# Reading a mixed-charge groove: light and heavy chain mutations against a bacterial lipocalin-like protein

The chemical problem here is a site that asks for two things at once. Acidic and basic side chains sit close together on the target's strands and loops, and between them lies a greasy patch with aromatic rings. A binder has to pair its charges with the right partners and still fill the hydrophobic part, without stranding a charge where nothing answers it.

The target is a lipocalin-like domain-containing protein from a bacterium. The binder is an antibody Fv, with one heavy and one light variable domain, each numbered sequentially from its first residue. The structures were modelled, and computation, not experiment, decided whether each change was taken to raise, lower or preserve binding.

Target sequence: MKARAAIIATSSTMMLLSCSTASPPPNQVVGTWRMVSATIERGETARPAYGERPSGLLTFTPEMRYVEVLTDSTIAPFRSEVRGEGTDAENRAAMAGSIGMFGTYTVDENGEFSTNRVEGATFPNWIGDVRTRDELRITVDGDRMTENFTRPDGTSIQIIFERVRNS

Starting antibody, the first parent sequence: VH: QVQLVQSGAEVKKPGASVKVSCKASGYTDEFAKLHWVRQAPGQGLEWMGETSPRNGVTTYNEKFKGKATMTRDTSTSTAYMELSSLRSEDTAVYYCTILVKGPISKGYWGQGTLVTVSS VL: DIVMTQTPLSLSVTPGQPASISCRSSQSLFADFDFGKLEWYLQKPGQSPKLLIYKVPKRASGVPDRFSGSGSGTGFTLKISRVEAEDVGVYYCFQSFSSPKTFGGGTKLEIK

Computed backbone of the complex, before any changes:
Amino acid sequence: MKARAAIIATSSTMMLLSCSTASPPPNQVVGTWRMVSATIERGETARPAYGERPSGLLTFTPEMRYVEVLTDSTIAPFRSEVRGEGTDAENRAAMAGSIGMFGTYTVDENGEFSTNRVEGATFPNWIGDVRTRDELRITVDGDRMTENFTRPDGTSIQIIFERVRNS
Amino acid sequence: QVQLVQSGAEVKKPGASVKVSCKASGYTDEFAKLHWVRQAPGQGLEWMGETSPRNGVTTYNEKFKGKATMTRDTSTSTAYMELSSLRSEDTAVYYCTILVKGPISKGYWGQGTLVTVSS
Amino acid sequence: DIVMTQTPLSLSVTPGQPASISCRSSQSLFADFDFGKLEWYLQKPGQSPKLLIYKVPKRASGVPDRFSGSGSGTGFTLKISRVEAEDVGVYYCFQSFSSPKTFGGGTKLEIK
């Protein structure tokens, strides 16, 4: 076959074939991330989204799965040790100040976050939701990840994460 | 392409029951909820309830609790809505729909099933 | 229940002219971590409803850019920059923010 010999002879066709071996860009968001801060901003006002001491983890896996638990760590423990026997006020505080969810995600051709889908959540109303880059933008700069929610009413929510390292 | 195909029109007497089917064909999101919407003659749209595809959990509009029973058979990709104790006020077109949840899903509606309740 | 109030009830428009339809909810459809769950549907005569706008202001796939949605809080607007004959039908707003999910009463668009 003359095609094999042409490949060795570095024809223009062979140059096109060598371009096909380029590795895709790395997935930028893969890893485990610890929440450092979360801020809700509307007009001239700003307030913490998860209280004065936010605590949370977000993991993106190579299998295109994510899981996160975000909390306000200052929420008081329930008086009862029996899960499910909280007062209305205790239940409201816990639900308003925390969220757990998981699902699938995608990245674009540059390895940047593109979409996610909620498969399960502690707030069931979010199950099945799909978020896209125009409403949920995630950017990574080394060990810092910034998540921005932007709503049509001008509300901006920013969450800062830091990458969890082995040491 | 996703399609929702509903069972044909039904004519029933007061007191009877009817079961409307809705079969999904093509790609369906395994997390997409199936909703039922009714439209009485000459009137607007009214949400009746929704059924989750994975666990079968149903959330009813309180107005239709006890009137409607919504079920789903994932093995055949078919949803059902049974209306019991039919009255003339139940005369309407009944739609099944998968409402939009994101840019990939654009929402899909069945063709509607006319249920007529008359003596 | 969230009540969705549409105005006007009907609208006659000369082809090529703009049209505007309002929808008001009895409570805000926005929360801190929720995007607006407000949709617009068109039901053409004899047809099932078809999605125009979701998560206001996003336009559904295949919907012409002459359709636009806007609004926040409790007030929402669907605009058609230039009405065409194919736009005839009944327009419904719909909230999926709170159960039971509810439609507006509808706005009939006619060509004059």

In the starting model, the light chain supplied most of the contacts. Light Phe33 sat on target Trp126, Phe149 and Ile157, while light Lys55 and Lys58 paired with target Glu135. On the heavy side, Asp29 bridged to target Arg117 and Lys101 to target Asp129.

## CDR-L1 and CDR-H1: the first contacts

The first mutant carried light Ala31→Asp, and it ranked far worse than the parent sequence, which was kept. Ala31 sits in CDR-L1, where its backbone hydrogen-bonded to target Arg151. The mutant's interface could not be modelled with confidence, so there are no new contacts to compare. An acid near an arginine might look attractive on paper, and nothing in the model explains the drop.

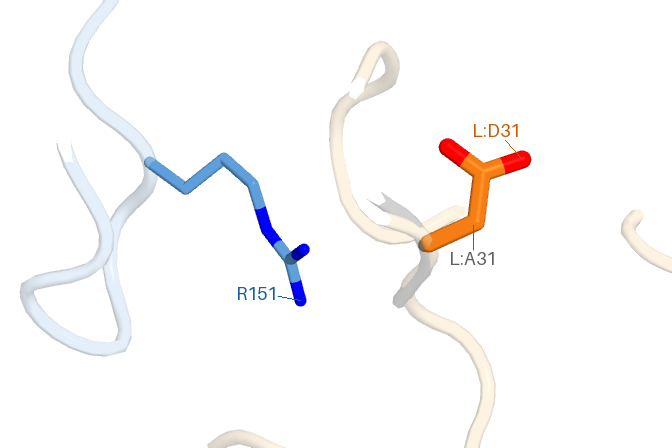
Light Ala31→Asp near target Arg151, with the old side chain in gray, the new one in orange and the target in blue. Dashes in these pictures mark polar contacts in a single prediction; some don't hold up in repeat predictions, and the text doesn't count them.

Next came heavy Phe31→Met, which scored far below the parent sequence and was dropped. Phe31, in CDR-H1, had rested against target Glu119. Methionine is also hydrophobic but has no aromatic ring, and that loss may have mattered. Since the model did not settle on a reliable arrangement for this mutant, the idea stays tentative.

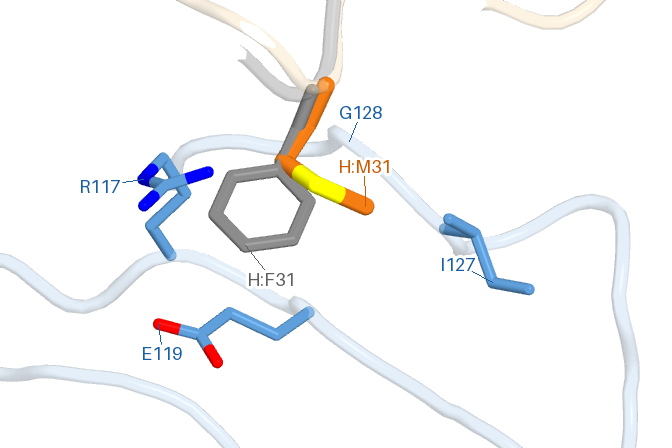
Heavy Phe31→Met in CDR-H1, with target Arg117, Glu119, Ile127 and Gly128.

Light Phe35→Leu was expected to be a far weaker binder, so the parent sequence stood. In CDR-L1, Phe35 had lain across target Glu135, Phe149 and Arg151. Leucine is smaller and not aromatic, so it probably covers less of that surface. Here too the predicted pose was too uncertain to show what replaced the old contacts.

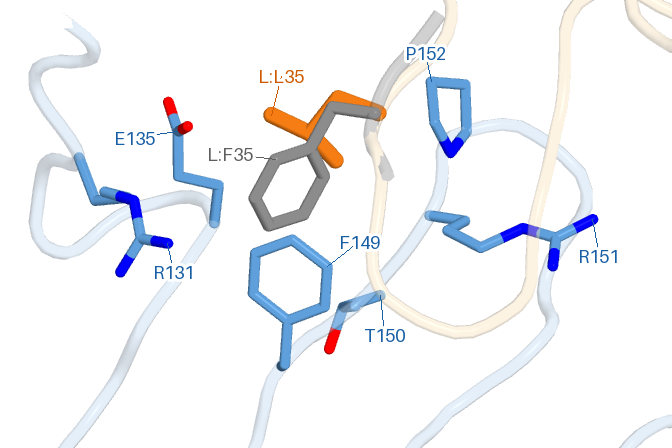
Light Phe35→Leu beside target Arg131, Glu135, Phe149, Thr150, Arg151 and Pro152.

## CDR-L1: facing Trp126 and Asp129

The mutation light Asp34→Thr was predicted to boost binding by a large margin, and it was carried forward into the parent sequence. Asp34 had hydrogen-bonded to target Trp126 and packed against it. Thr34 made only slight contact with Trp126 and Arg151, and heavy Pro103 no longer packed on target Thr132. The contact list therefore got shorter while the ranking rose. One inference is that removing a negative charge beside a large aromatic residue helped more than the lost contacts hurt.

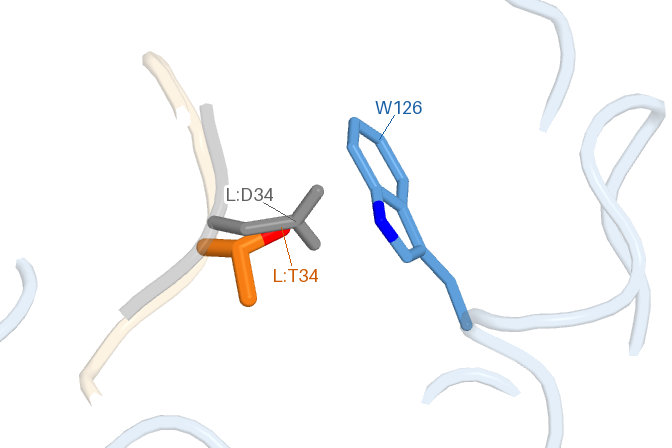
Light Asp34→Thr in CDR-L1, next to target Trp126.

Light Lys37→Arg ranked better than the new parent sequence and was also kept. Lys37 had formed a salt bridge with target Asp129, and Arg37 formed the same one. Both side chains are positively charged, which suits an acidic partner. The listed contacts did not change, so they do not show where the predicted gain came from.

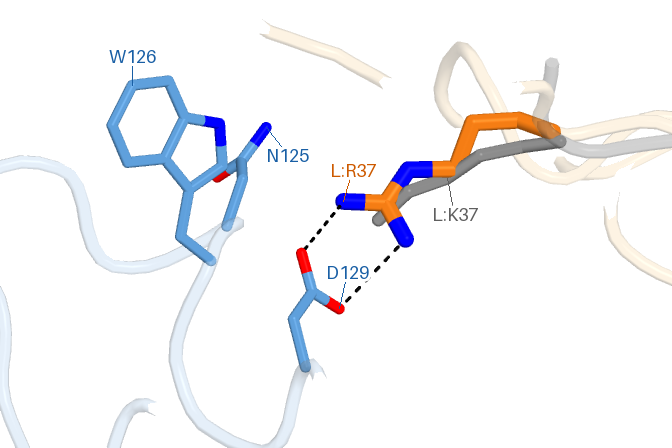
Light Lys37→Arg with target Asn125, Trp126 and Asp129.

## CDR-H2 and CDR-L2: the flanking loops

Heavy Arg54→Tyr scored far below the parent sequence and was not kept. Arg54, in CDR-H2, had only grazed target Glu119, whereas Tyr54 packed on target Ile127. Elsewhere, heavy Lys101 gained packing on Gly128 but lost its backbone hydrogen bond to Arg117. The mutation removed a positive charge close to an acidic residue, which may explain part of the drop, although the original contact was slim.

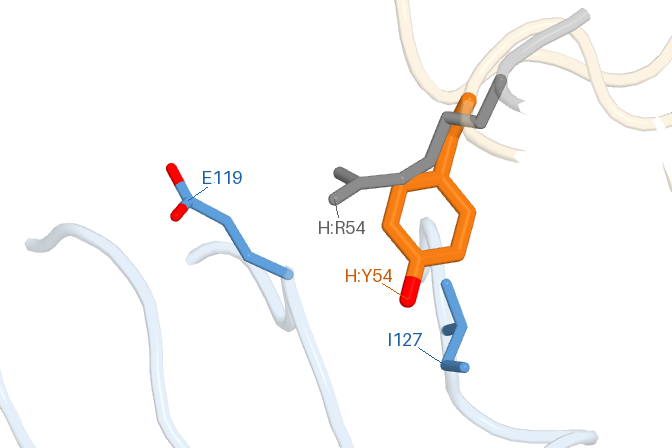
Heavy Arg54→Tyr in CDR-H2, near target Glu119 and Ile127.

With light Lys58→Phe, binding was predicted to diminish, and the parent sequence was retained. Lys58, in CDR-L2, had hydrogen-bonded to target Thr132 and formed salt bridges with both Asp134 and Glu135. Phe58 kept only packing against Asp134. Heavy Phe31 also lost its packing on Arg117, and light Phe33 lost Ala49 and Phe149. The likeliest reason is simple: a neutral ring cannot replace a positive charge facing two acids.

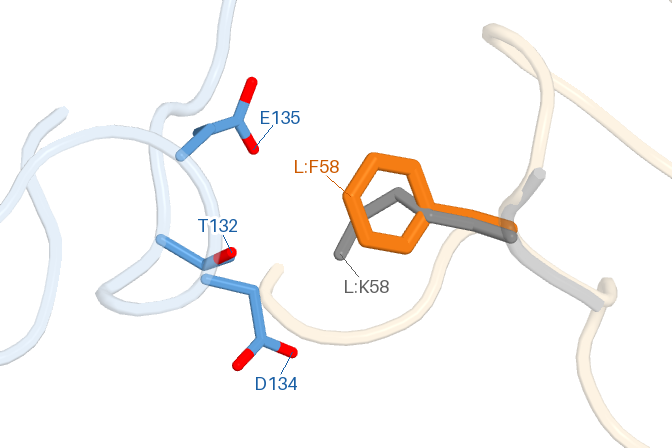
Light Lys58→Phe in CDR-L2, with target Thr132, Asp134 and Glu135.

## CDR-L1 and CDR-L2: the greasy patch and Pro152

Light Phe33→Leu was expected to reduce affinity sharply, and it was set aside. Phe33 had packed on target Ala49, Tyr50, Trp126, Phe149 and Ile157; Leu33 kept only Trp126 and Ile157. Light Arg37 gained a hydrogen bond to the backbone of Asn125, while heavy Phe31 lost Ile127 and light Phe30 lost Arg151. In this parent sequence, the smaller side chain may have left the hydrophobic patch underfilled.

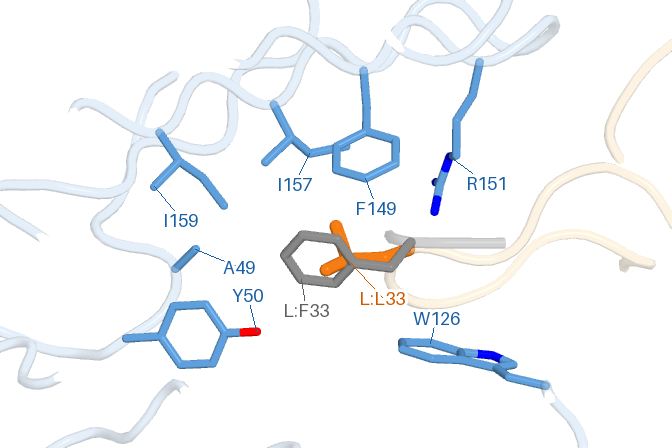
Light Phe33→Leu with target Ala49, Tyr50, Trp126, Phe149, Arg151, Ile157 and Ile159.

Light Pro57→Leu ranked above the parent sequence and took its place. Pro57, in CDR-L2, had hardly met target Pro152, but Leu57 packed against it, and neighboring light Val56 did so too. There was a cost elsewhere: light Phe30 lost Arg151, and light Asp32 lost its packing on Ile40 and its salt bridge with Arg47. A larger hydrophobic side chain facing a proline is a plausible source of the predicted gain.

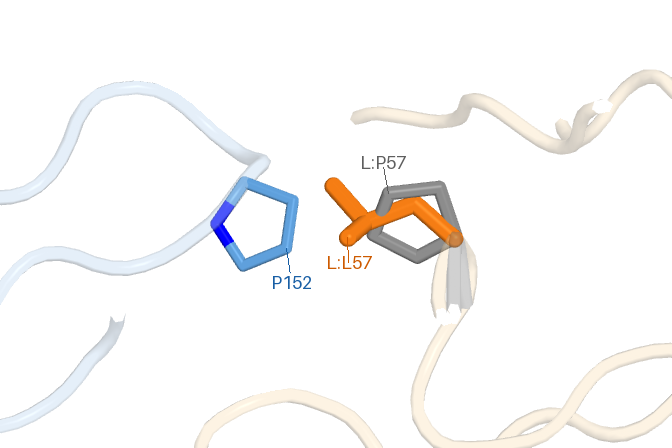
Light Pro57→Leu in CDR-L2, beside target Pro152.

## CDR-L1: polar and aromatic positions

The mutant with light Thr34→Asn scored about level with the parent sequence, which was left as it was. Thr34 now hydrogen-bonded to target Trp126; Asn34 gave that up for faint contact with Phe149 and Arg151. Light Lys55 and Lys58 both gained packing on Glu135. Both residues are polar and uncharged, which may be why the swap was tolerated.

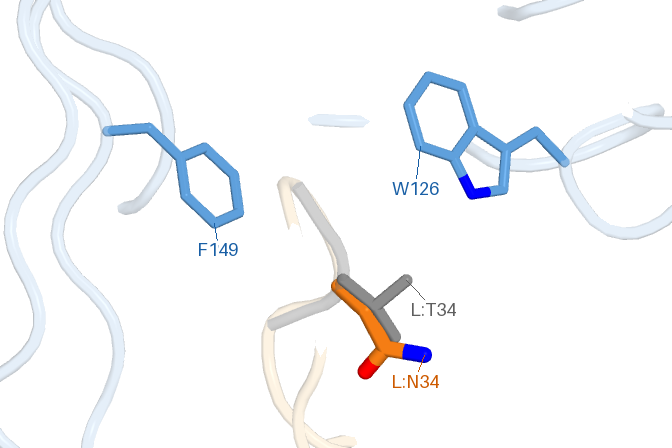
Light Thr34→Asn with target Trp126 and Phe149.

Light Phe33→Leu was then tried in this newer parent sequence, where it was expected to leave affinity roughly unchanged; it was not adopted. Phe33 had packed on target Trp126, Phe149, Ile157 and Ile159, and Leu33 held on to Trp126 and Phe149. Light Lys55 and Lys58 again gained packing on Glu135. The same mutation had ranked far worse before light Leu57 was present, so its effect seems to depend on the surrounding sequence. The contacts alone do not establish why.

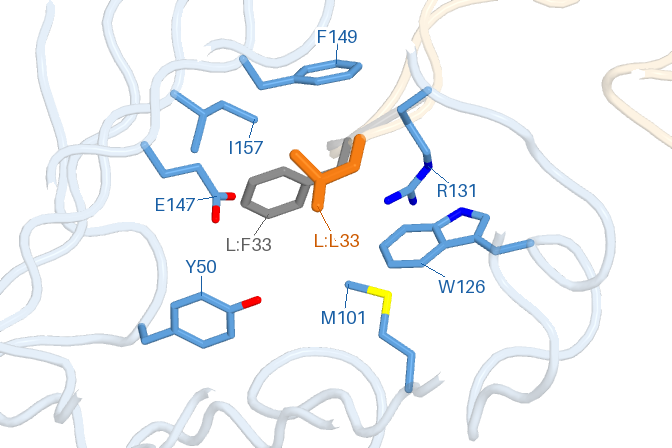
Light Phe33→Leu with target Tyr50, Met101, Trp126, Arg131, Glu147, Phe149 and Ile157.

Light Phe30→His made little difference to predicted binding, and the parent sequence remained. Phe30 had packed on target Pro152 and Asp153, whereas His30 hydrogen-bonded to Asp153. Light Asp32 regained Ile40 and the salt bridge with Arg47, but light Phe33 and Phe35 lost packing on Phe149. Gains and losses may simply have offset each other.

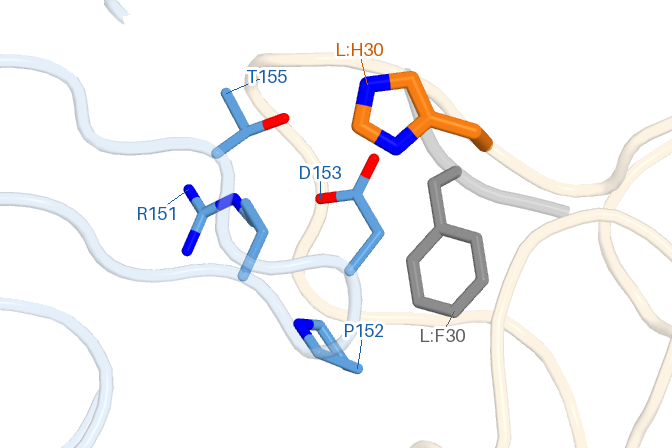
Light Phe30→His near target Arg151, Pro152, Asp153 and Thr155.

At the same position, light Phe30→Glu also ranked about equal to the parent sequence and was not taken up. Glu30 formed salt bridges with target Arg42 and Arg151, but it also placed a negative charge close to Asp153. Light Asp32 regained Ile40 and Arg47 while losing its backbone hydrogen bond to Arg151, and light Phe33 lost Phe149. Attraction to the arginines may have been balanced by repulsion from the aspartate.

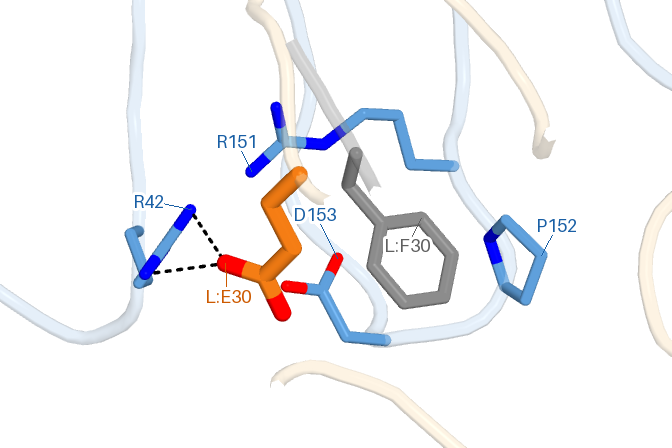
Light Phe30→Glu with target Arg42, Arg151, Pro152 and Asp153.

## CDR-H3, CDR-L2 and CDR-L1: strand edge and loop

Heavy Lys101→Tyr was predicted to be a weaker binder, so the parent sequence was kept. Lys101, in CDR-H3, had formed a salt bridge with target Asp129, packed on Val130 and hydrogen-bonded through its backbone to Arg117. Tyr101 only brushed Arg117. Heavy Pro103 picked up packing on Arg117 and Val130, which evidently did not compensate. Losing the positive charge opposite Asp129 is the most direct explanation.

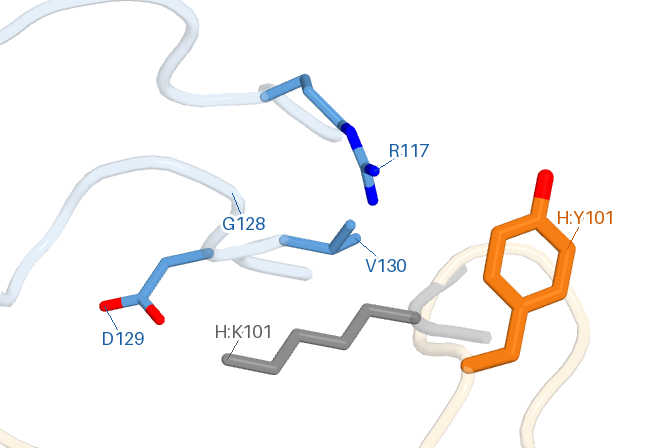
Heavy Lys101→Tyr in CDR-H3, with target Arg117, Gly128, Asp129 and Val130.

Light Leu57→Ile was expected to preserve affinity, and Leu57 stayed. Both side chains packed on target Pro152, and light Lys55 and Lys58 gained packing on Glu135. Leucine and isoleucine are similar in size and greasiness, which fits the near-equal ranking.

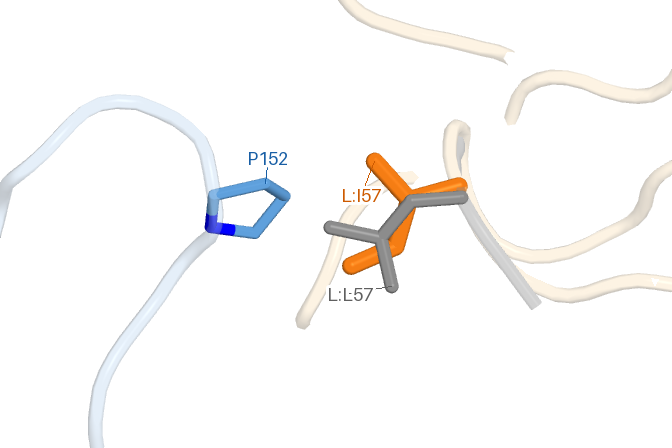
Light Leu57→Ile in CDR-L2, against target Pro152.

Light Phe35→Leu, now in the newer parent sequence, ranked about the same and was not carried forward. Phe35 had packed on target Glu135, Phe149, Thr150, Arg151 and Pro152; Leu35 packed on Asp129, Arg131 and Phe149 instead. Light Phe30 gained Arg151, and light Asp32 regained Ile40 and Arg47 but lost its backbone hydrogen bond to Arg151. This mutation had scored far lower in the starting antibody. New contacts may have made up for the lost ones here, but the earlier uncertain model prevents a proper comparison.

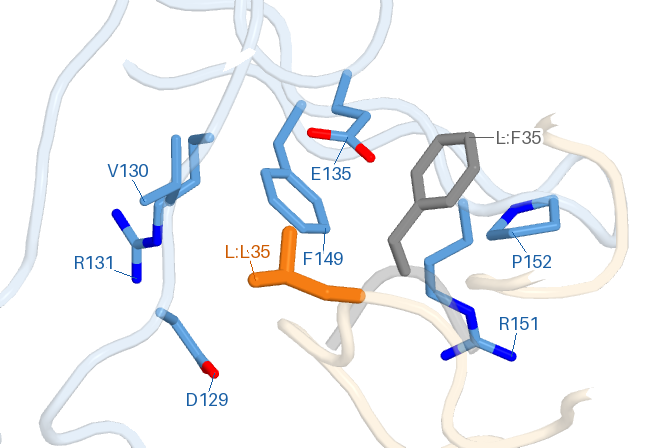
Light Phe35→Leu with target Asp129, Val130, Arg131, Glu135, Phe149, Arg151 and Pro152.

## The full interface, and what this target wants

The top-ranked sequence carried three light-chain mutations, Asp34→Thr, Lys37→Arg and Pro57→Leu, and was predicted to bind far more strongly than the starting antibody.

Final antibody: VH: QVQLVQSGAEVKKPGASVKVSCKASGYTDEFAKLHWVRQAPGQGLEWMGETSPRNGVTTYNEKFKGKATMTRDTSTSTAYMELSSLRSEDTAVYYCTILVKGPISKGYWGQGTLVTVSS VL: DIVMTQTPLSLSVTPGQPASISCRSSQSLFADFTFGRLEWYLQKPGQSPKLLIYKVLKRASGVPDRFSGSGSGTGFTLKISRVEAEDVGVYYCFQSFSSPKTFGGGTKLEIK

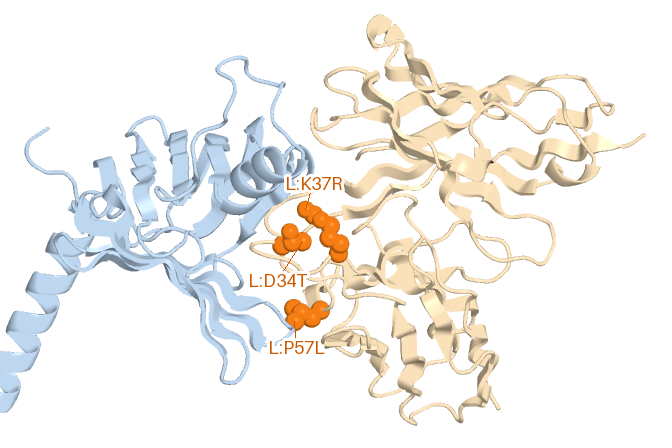
The whole final complex, with the target in pale blue, the antibody in pale orange and the side chains that differ from the start as orange spheres.

The predictions favored positive charge facing the target's acids. Heavy Lys101 and light Arg37 both met Asp129, and light Lys58 met Asp134 and Glu135. Replacing either lysine with an aromatic residue ranked worse, while lysine to arginine at light 37 ranked better. Heavy Arg54 also appeared worth keeping, though its weak contact makes the reason less clear.

At light 34, beside Trp126, the predictions favored a small, polar, uncharged side chain: threonine and asparagine ranked alike, and aspartate far lower than threonine. At light 57, a branched aliphatic residue suited Pro152 better than proline did.

The aromatic positions need more caution. Phenylalanine is the safer choice at light 33 and 35, but leucine's penalty at both vanished in the later parent sequence. Light 30 tolerated phenylalanine, histidine and glutamate about equally. Heavy Phe31 and light Ala31 are best left alone on this evidence, with one failed substitution each and no reliable model to explain it.

What to avoid, then, is trading a paired lysine for a neutral ring, or placing an acid beside Trp126. Whether any of these antibodies binds in reality remains unknown.